# Redesigning a nanobody against a DUF2147 domain-containing protein

Our target was a DUF2147 domain-containing protein: MKLFAKTTLAVAGISLASMAFAADPLANTTWQTYDEGKPKGVVKITESNGVLTGKLISTVSEKGQKHVGMTIISGLKADGNGKYSGGKITDPEKNKTYKLTANLNGSNLDLKGHLGPFSRSQTWKKK

Our binder started as this nanobody, numbered sequentially rather than by an antibody scheme: EVQLVESGGRLVRTGGSLRLSCAASGRISSNYALGWFRQAPGKEREVVAAIFIRTGRIWHADFVKGRFTISRDNAKNTVYLQMNSLKPEDTAVYYCAAVDLKDGSPILIMYWGQGTQVTVSS

Backbone model:
């Protein structure tokens, strides 16, 4: 009996779709920043073409309100194993940029800004 | 607050030597580094040399290694840059800086002097 030409088993498309969406763990995430241990601002991270970008989406600083919407993290790329490099972080008040490395560990994003031999760190918390 | 005053910048011939001084006043924390930066026309400001206060560690950029030497008078919070074998490419405004290395931001906190011009003629 050959009634069932149900050969439409070319449904392998499901496998292809799932393979297409292995986005970076930082893509489309939101992070709490701090000033002297107190919550200060919120940054949203997005990914485009393997490059991670962070925008300031809110701040408690009255003077900082004019910087909401600015890109403060740019050019950041994944190195694997939760490590990120190649990026820059910008001080919106002084319009000054520094090289940026980061390490993602669960709900913590450990950021380190660099200039030559100098570096400074802060940990952001996932929102 | 820290204040920084550079001196000693002038015109020198290629192959010459020059010593820059930076007087730091105010409170210098052990979490600071003191250093020299330079900015040539049309270029970004770049780190030349540094001394880390807590450890005494000294660092020199590769492009000045063997020619420039940073040093500090521990008693006076005065930082020097001895520049030897000067080249036209060393022409820049030289800035003394204090860098606050205390963690709490991924953005460096810098205190700058006014700068001193060094010009190296052919």
């Amino acid at each position: 009996m050959k009634l069932f030409a149900k050969t439409t088993l070319a449904v392998a498309g499901i496998s292809l779709a799932s393979m297409a969406f292995a986005a970076d763990p930082l893509a489309n995430t939101t992070w709490q920043t701090y000033d002297e241990g107190k919550p200060k601002g919120v940054v949203k991270i997005t990914e485009s073409n393997g490059v991670l970008t962070g925008k300031l989406i809110s701040t408690v600083s009255e003077k900082g309100q004019k910087h909401v919407g600015m890109t403060i993290i740019s050019g950041l790329k994944a190195d694997g194993n939760g490590k990120y490099s190649g990026g820059k972080i910008t001080d919106p008040e002084k319009n000054k940029t520094y090289k940026l490395t980061a390490n993602l560990n669960g709900s913590n994003l450990d950021l380190k800004g660099h200039l030559g031999p100098f570096s400074r760190s802060q940990t952001w918390k996932k929102k | 607050e820290v204040q920084l005053v550079e001196s000693g910048g002038r015109l020198v011939r290629t192959g010459g030597s020059l010593r820059l001084s930076c007087a730091a006043s105010g409170r210098i924390s052990s979490n600071y580094a003191l250093g020299w930066f330079r900015q040539a026309p049309g270029k970004e400001r770049e780190v030349v040399a540094a001394i880390f206060i807590r450890t005494g560690r000294i660092w020199h950029a590769d492009f000045v290694k063997g020619r420039f030497t940073i040093s500090r008078d521990n008693a006076k919070n005065t930082v020097y840059l001895q520049m030897n074998s000067l080249k036209p490419e060393d022409t820049a405004v030289y800035y003394c800086a204090a860098v606050d290395l205390k963690d709490g931001s991924p953005i460096l906190i810098m205190y700058w002097g006014q700068g001193t011009q060094v010009t190296v003629s052919s």

Every structure here was computed and every binding outcome inferred from those models, with nothing measured.

## Ala50Arg

Consider Ala50Arg, which greatly worsened predicted binding. In the starting design, this CDR2 alanine lay against the target's Phe118. With arginine, the nanobody could not be placed reliably, perhaps because a long, charged side chain had no room beside that ring. The starting design remained the reference, our best so far.

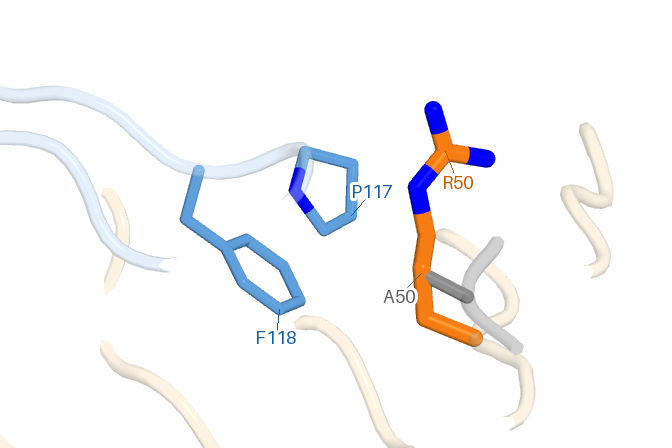
Here is Ala50Arg, with the old side chain gray, the new one orange, and target residues Pro117 and Phe118 blue. Dashes in these pictures mark polar contacts in a single prediction; only those that persist from model to model count as bonds in the text.

## Gly104Ser

This step scored Gly104Ser, and the predicted verdict was neutral. The CDR3 glycine had made backbone hydrogen bonds to the target's Ser121 and Gln122. Serine found no lasting partner, while the binder's Ser105 switched its backbone bond from target Ser121 to Arg120, which may have compensated. The reference kept glycine.

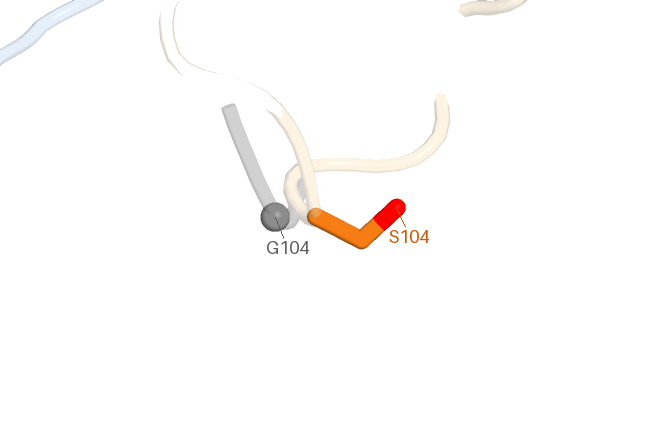
Gly104Ser appears with the old binder overlaid on the new pose and no target residue near enough to draw.

## Asp103Arg

When the binder underwent Asp103Arg, its complex was predicted to form more readily. This CDR3 aspartate had touched the target's Ser121 and hydrogen-bonded to its backbone. Arginine still touched Ser121 and bonded to both it and target Thr123, so longer reach plausibly helped. The change entered the reference.

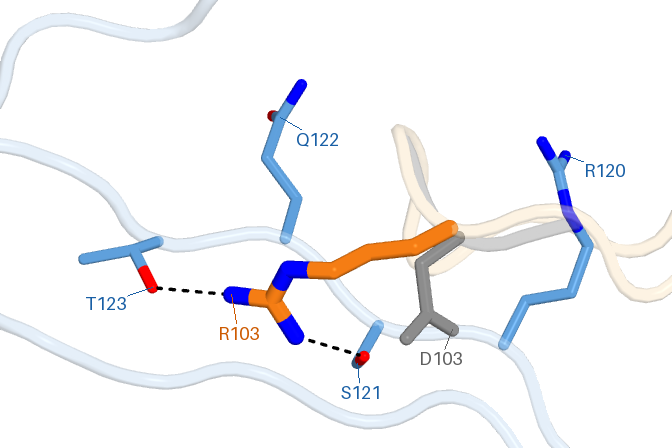
Asp103Arg is shown beside target residues Arg120 through Thr123.

## Gly104Tyr

Now consider Gly104Tyr, which made modelled binding far worse and was dropped. Where glycine had bonded to the target's Ser121 and Gln122, tyrosine left no trustworthy arrangement of the complex. Since serine had been tolerated, bulk was a likelier problem than the loss of glycine itself.

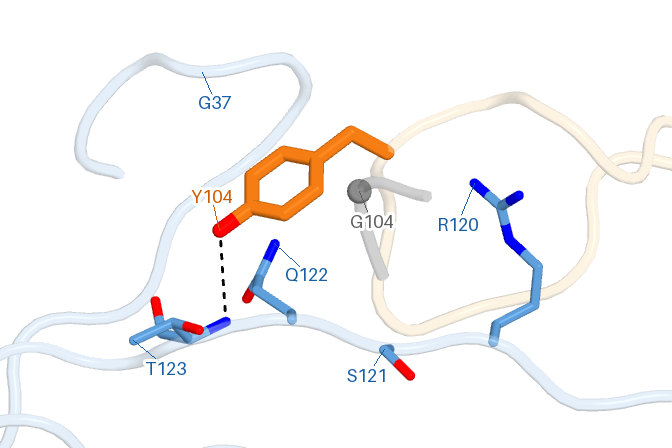
Gly104Tyr is shown with target Gly37 and Arg120 through Thr123.

## Leu101Asp

For Leu101Asp, the computed verdict was a loss. Both side chains at this CDR3 position touched the target's Phe118, but a carboxylate probably suited that nonpolar ring less well. Next door, the binder's Lys102 also lost its backbone bond to target Arg120. Leucine stayed.

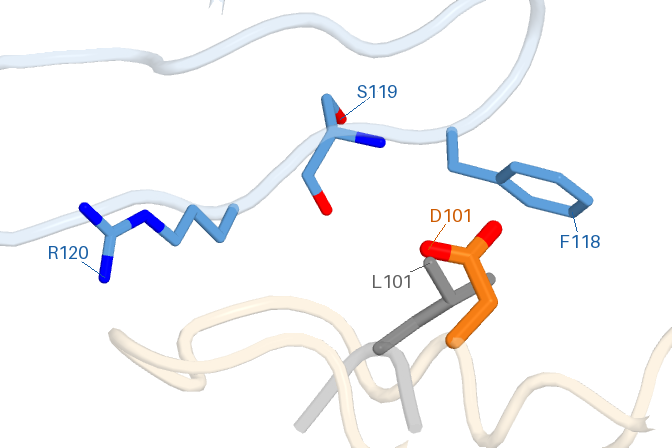
Leu101Asp appears beside target Phe118, Ser119 and Arg120.

## Val99Ile

With Val99Ile, the complex was expected to form far less readily. Isoleucine met the target's Phe118 as valine had, yet farther along CDR3, Arg103 and Gly104 lost hydrogen bonds to target Ser121. One extra carbon in a snug spot may have displaced the loop. The reference retained valine.

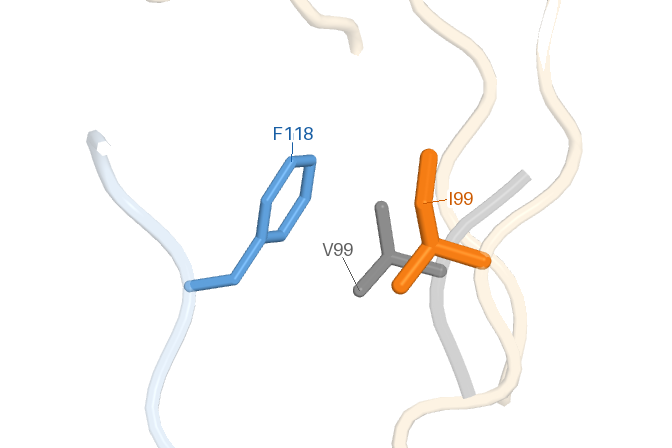
Val99Ile is shown against target Phe118.

## Pro106Glu

Take Pro106Glu, which weakened predicted binding and was set aside. This CDR3 proline had nestled against the target's Ile89, Leu111 and Gln122. Glutamate gave up those contacts and sat near target Asp35, apparently trading a largely nonpolar fit for repulsion between negative charges.

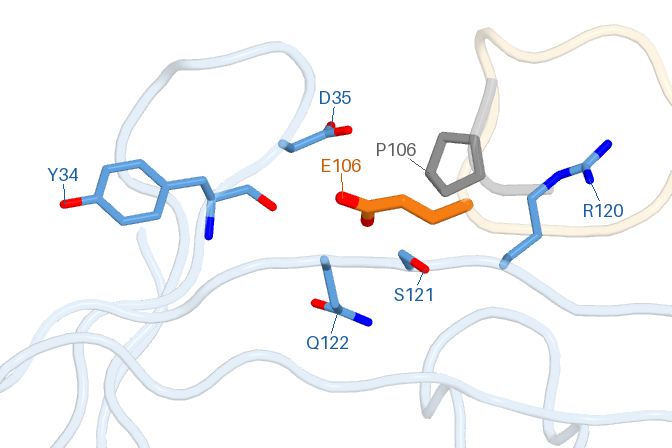
Pro106Glu appears near target Tyr34, Asp35 and Gln122, with the old binder overlaid on the new pose.

## Pro106Leu

Pro106Leu was scored next, and the verdict was a predicted loss. Leucine kept contact with the target's Leu111 and Gln122 and added Ser121, but missed Ile89. The binder's Arg103 and Gly104 shifted their hydrogen bonding toward target Arg120. Being nonpolar was not enough, which suggested that proline's ring helped shape the loop. Proline stayed.

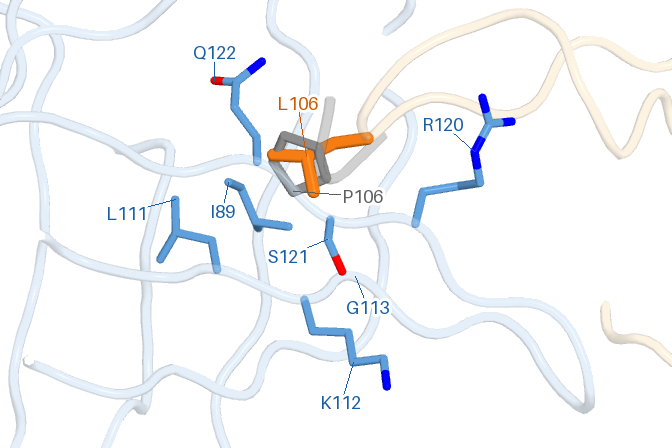
Pro106Leu is shown among target residues including Ile89, Leu111, Ser121 and Gln122.

## Ile107Tyr + Met110Phe

When the binder underwent Ile107Tyr + Met110Phe, the modelled complex formed more readily. At CDR3 position 107, tyrosine kept isoleucine's contacts with the target's Ile89, Asp91 and Tyr98 and added Thr90, though a backbone bond to Arg120 went. At 110, phenylalanine reached target Leu115, where methionine had held no consistent contact. Both rings plausibly covered more surface, but this step could not divide the credit. Both joined the reference.

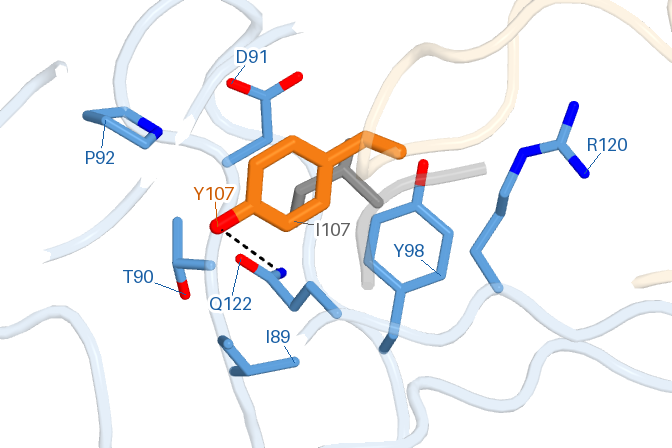
Ile107Tyr appears with target residues including Ile89, Thr90, Asp91 and Tyr98.

## Arg103Asp + Tyr107Ser

Consider Arg103Asp + Tyr107Ser, which sharply worsened predicted binding. In the reference, the binder's Arg103 now formed a salt bridge with target Glu36; aspartate lost it and returned to target Ser121. Serine at 107 hydrogen-bonded to the target's Asp91 but no longer covered Ile89 and Thr90. Either the charge reversal or the missing ring could have hurt, and neither change was kept.

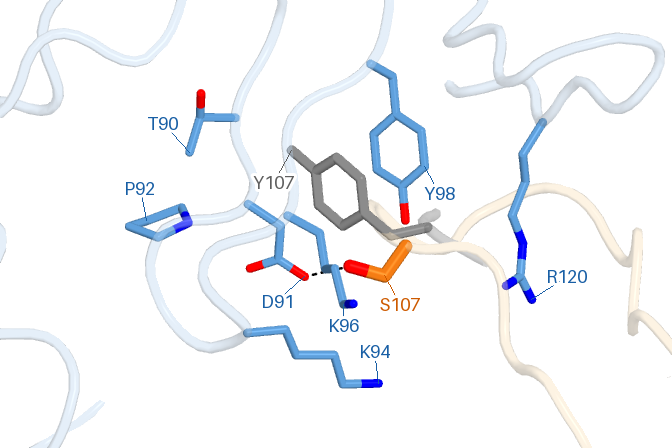
Tyr107Ser appears with target residues including Thr90, Asp91 and Tyr98.

## Ala33Met

For Ala33Met, the computed verdict was a heavy loss. This CDR1 alanine had rested against the target's Phe118, and methionine gave no dependable model of the complex. As at binder position 50, there seemed to be room for only a small side chain. Alanine remained.

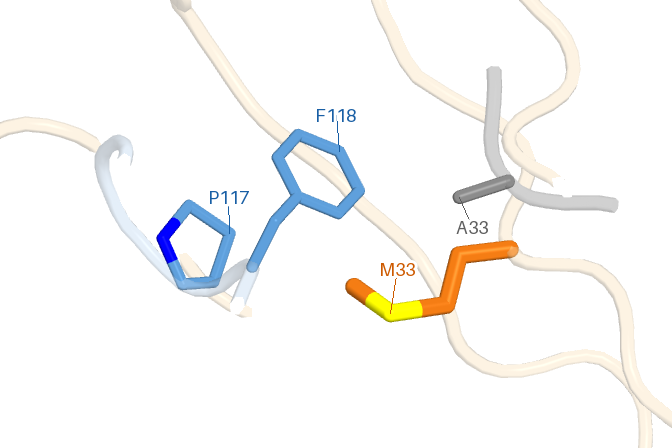
Ala33Met is shown beside target Pro117 and Phe118.

## Lys102Arg

After Lys102Arg, the complex was predicted to form more readily. The CDR3 lysine had only grazed the target's Arg120, whereas arginine made a backbone hydrogen bond to it. The binder's Arg103 also regained contact with target Ser121 and Thr123. Because the charge was unchanged and the new bond used the backbone, the benefit may have come through loop positioning. This became the reference.

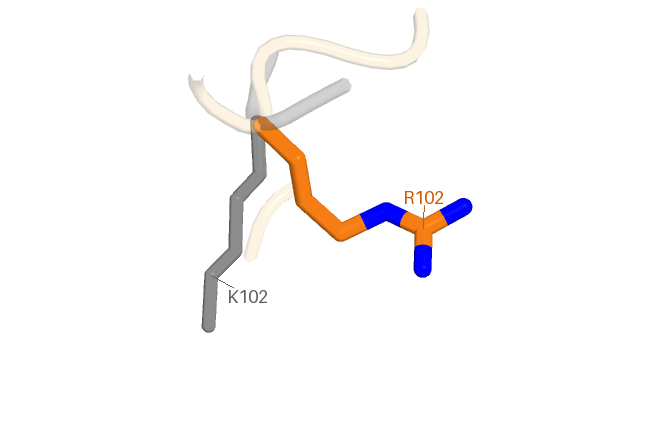
Lys102Arg appears with the old binder overlaid on the new pose and no target residue within drawing range.

## Trp59Phe + Ser105Trp

Now take Trp59Phe + Ser105Trp, which left predicted binding far poorer. Trp59 in CDR2 had leaned on the target's Pro117, and Ser105 in CDR3 had paired backbone to backbone with target Ser121. Afterward, the binder's placement was too uncertain to interpret. Crowding at 105 was plausible, but so was reduced packing at 59. Both changes were discarded.

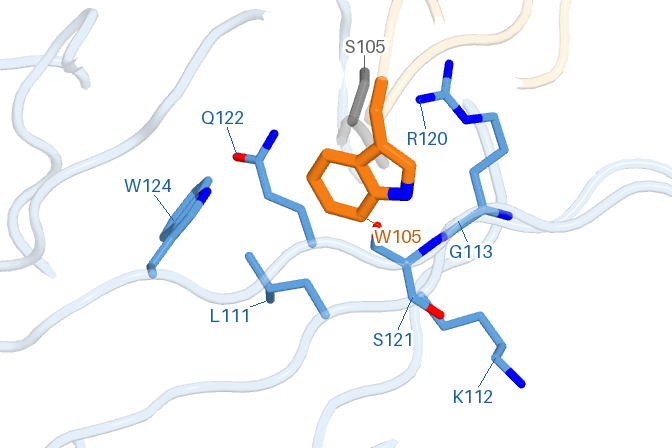
Ser105Trp is shown among target residues including Leu111, Arg120, Ser121 and Trp124.

## Tyr107Gln

This step scored Tyr107Gln, and the verdict was a large predicted loss. The backbone bond to the target's Arg120 survived, but packing against Ile89, Thr90, Asp91 and Tyr98 vanished, along with a hydrogen bond to the Thr90 backbone. With position 107 changed alone, we had better evidence that this patch preferred a broad ring to a flexible polar chain. Tyrosine stayed.

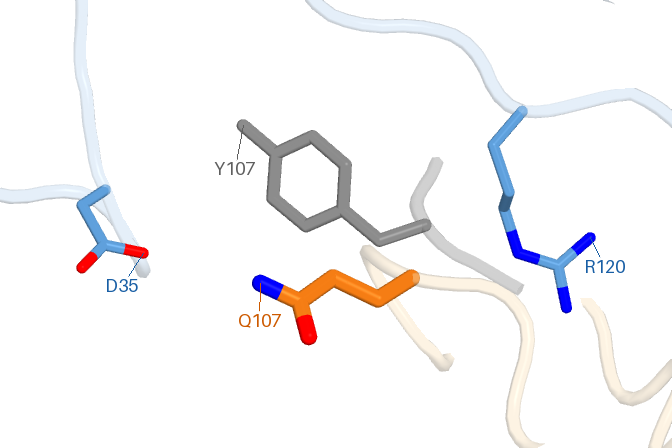
Tyr107Gln appears near target Asp35 and Arg120, with the old binder overlaid on the new pose.

## Pro106Thr

When the binder underwent Pro106Thr, its complex was expected to form much less readily. Threonine still touched the target's Gln122 and gained a hydrogen bond to Asp35, but lost Ile89. Over in the binder's framework, Phe37 and Val47 both let go of target Phe118. Those distant effects again suggested a structural role for proline, which was retained.

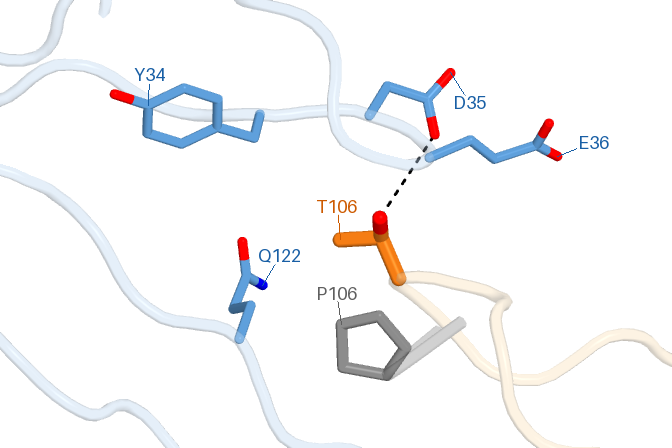
Pro106Thr appears near target Tyr34, Asp35, Glu36 and Gln122, with the old binder overlaid on the new pose.

## Trp59Arg + Phe110Leu

Consider Trp59Arg + Phe110Leu, which worsened computed binding. Arginine touched the target's Pro117 as tryptophan had, though without an aromatic face to offer. Leucine kept phenylalanine's contact with target Leu115 but fell short of Phe118. Losing either aromatic side chain might have loosened the fit, and the reference kept both.

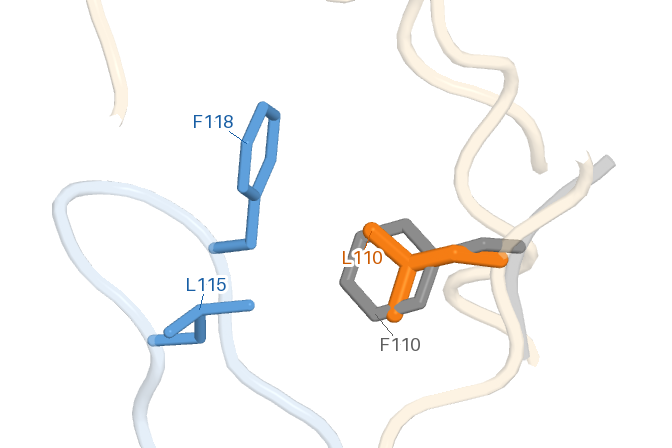
Phe110Leu is shown with target Leu115 and Phe118.

## Leu101Asp, revisited

Leu101Asp was scored again on the updated reference, and the predicted verdict was a large loss. This time aspartate left the target's Phe118 and made a salt bridge and a backbone bond with Arg120. The binder's Phe37 and Val47 also lost Phe118, so the new charge pair apparently could not pay for the disturbed packing. The change was dropped.

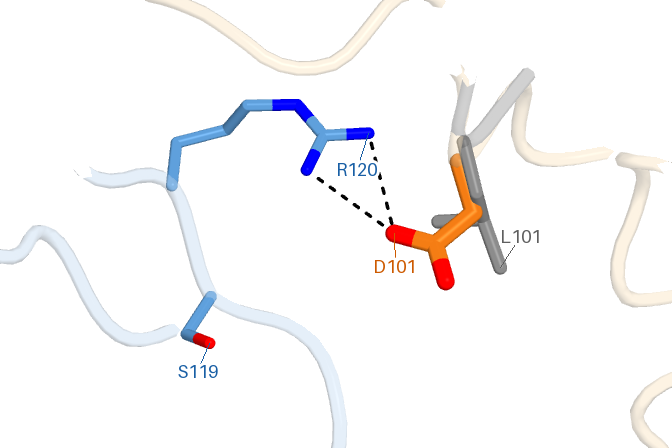
Leu101Asp appears beside target Ser119 and Arg120, with the old binder overlaid on the new pose.

## Ile109Glu

With Ile109Glu, the complex was predicted to form more readily. The CDR3 isoleucine had lain against the target's Arg120. Glutamate instead made a salt bridge with target Lys94, and the binder's Arg103 gained another with target Asp110. These attractions seemingly outweighed both the nearby negative charge of target Asp91 and the lost contact between binder Leu101 and target Phe118. The change was kept.

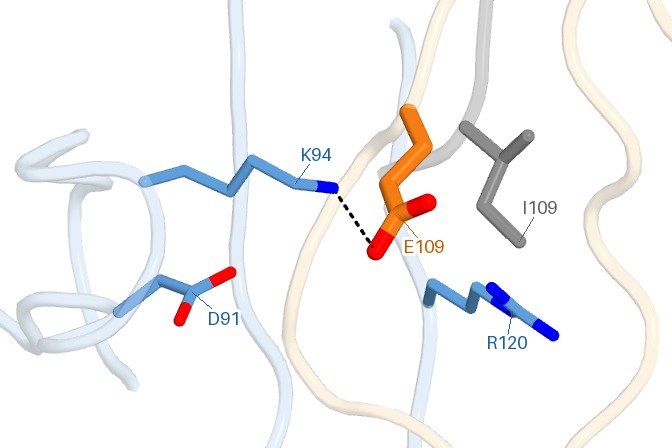
Ile109Glu is shown with target Asp91, Lys94 and Arg120.

## Lys102Arg + Asp103Arg + Ile107Tyr + Ile109Glu + Met110Phe

That brought us to the best design overall, which carried these CDR3 changes and was predicted to bind far better than the starting nanobody.

Here was its sequence: EVQLVESGGRLVRTGGSLRLSCAASGRISSNYALGWFRQAPGKEREVVAAIFIRTGRIWHADFVKGRFTISRDNAKNTVYLQMNSLKPEDTAVYYCAAVDLRRGSPYLEFYWGQGTQVTVSS

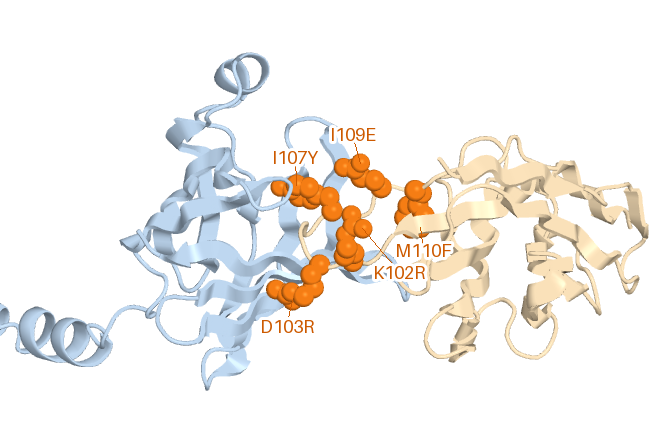
The whole final complex is shown with the target pale blue, the binder pale orange, and side chains that differ from the start as orange spheres.

## What this target wanted

So what did the predictions favor? First, they favored a close, nonpolar fit around the target's Leu115, Pro117 and especially Phe118. The binder supplied it with Ala33, Phe37, Val47, Ala50, Phe52, Trp59, Val99, Leu108 and Phe110, although several of these were never varied. Small side chains suited positions 33 and 50, and valine suited 99.

Second, they favored a CDR3 laid along the target's strand from Arg120 to Thr123, largely through backbone hydrogen bonds. In the binder, that went with arginine at 102, a small residue at 104, proline at 106, and tyrosine at 107 covering the neighboring target patch around Ile89 and Tyr98.

Third, they favored charges that reached a partner while leaving most packing intact: arginine at binder position 103 near target Asp110, and glutamate at 109 near target Lys94.

The models argued against added bulk at binder positions 33, 50 and 99, a large ring at 104, aspartate at 101, replacing Pro106, and trading the Tyr107 ring for a smaller polar side chain. A new hydrogen bond or salt bridge did not rescue designs whose framework lost its hold on the target's Phe118.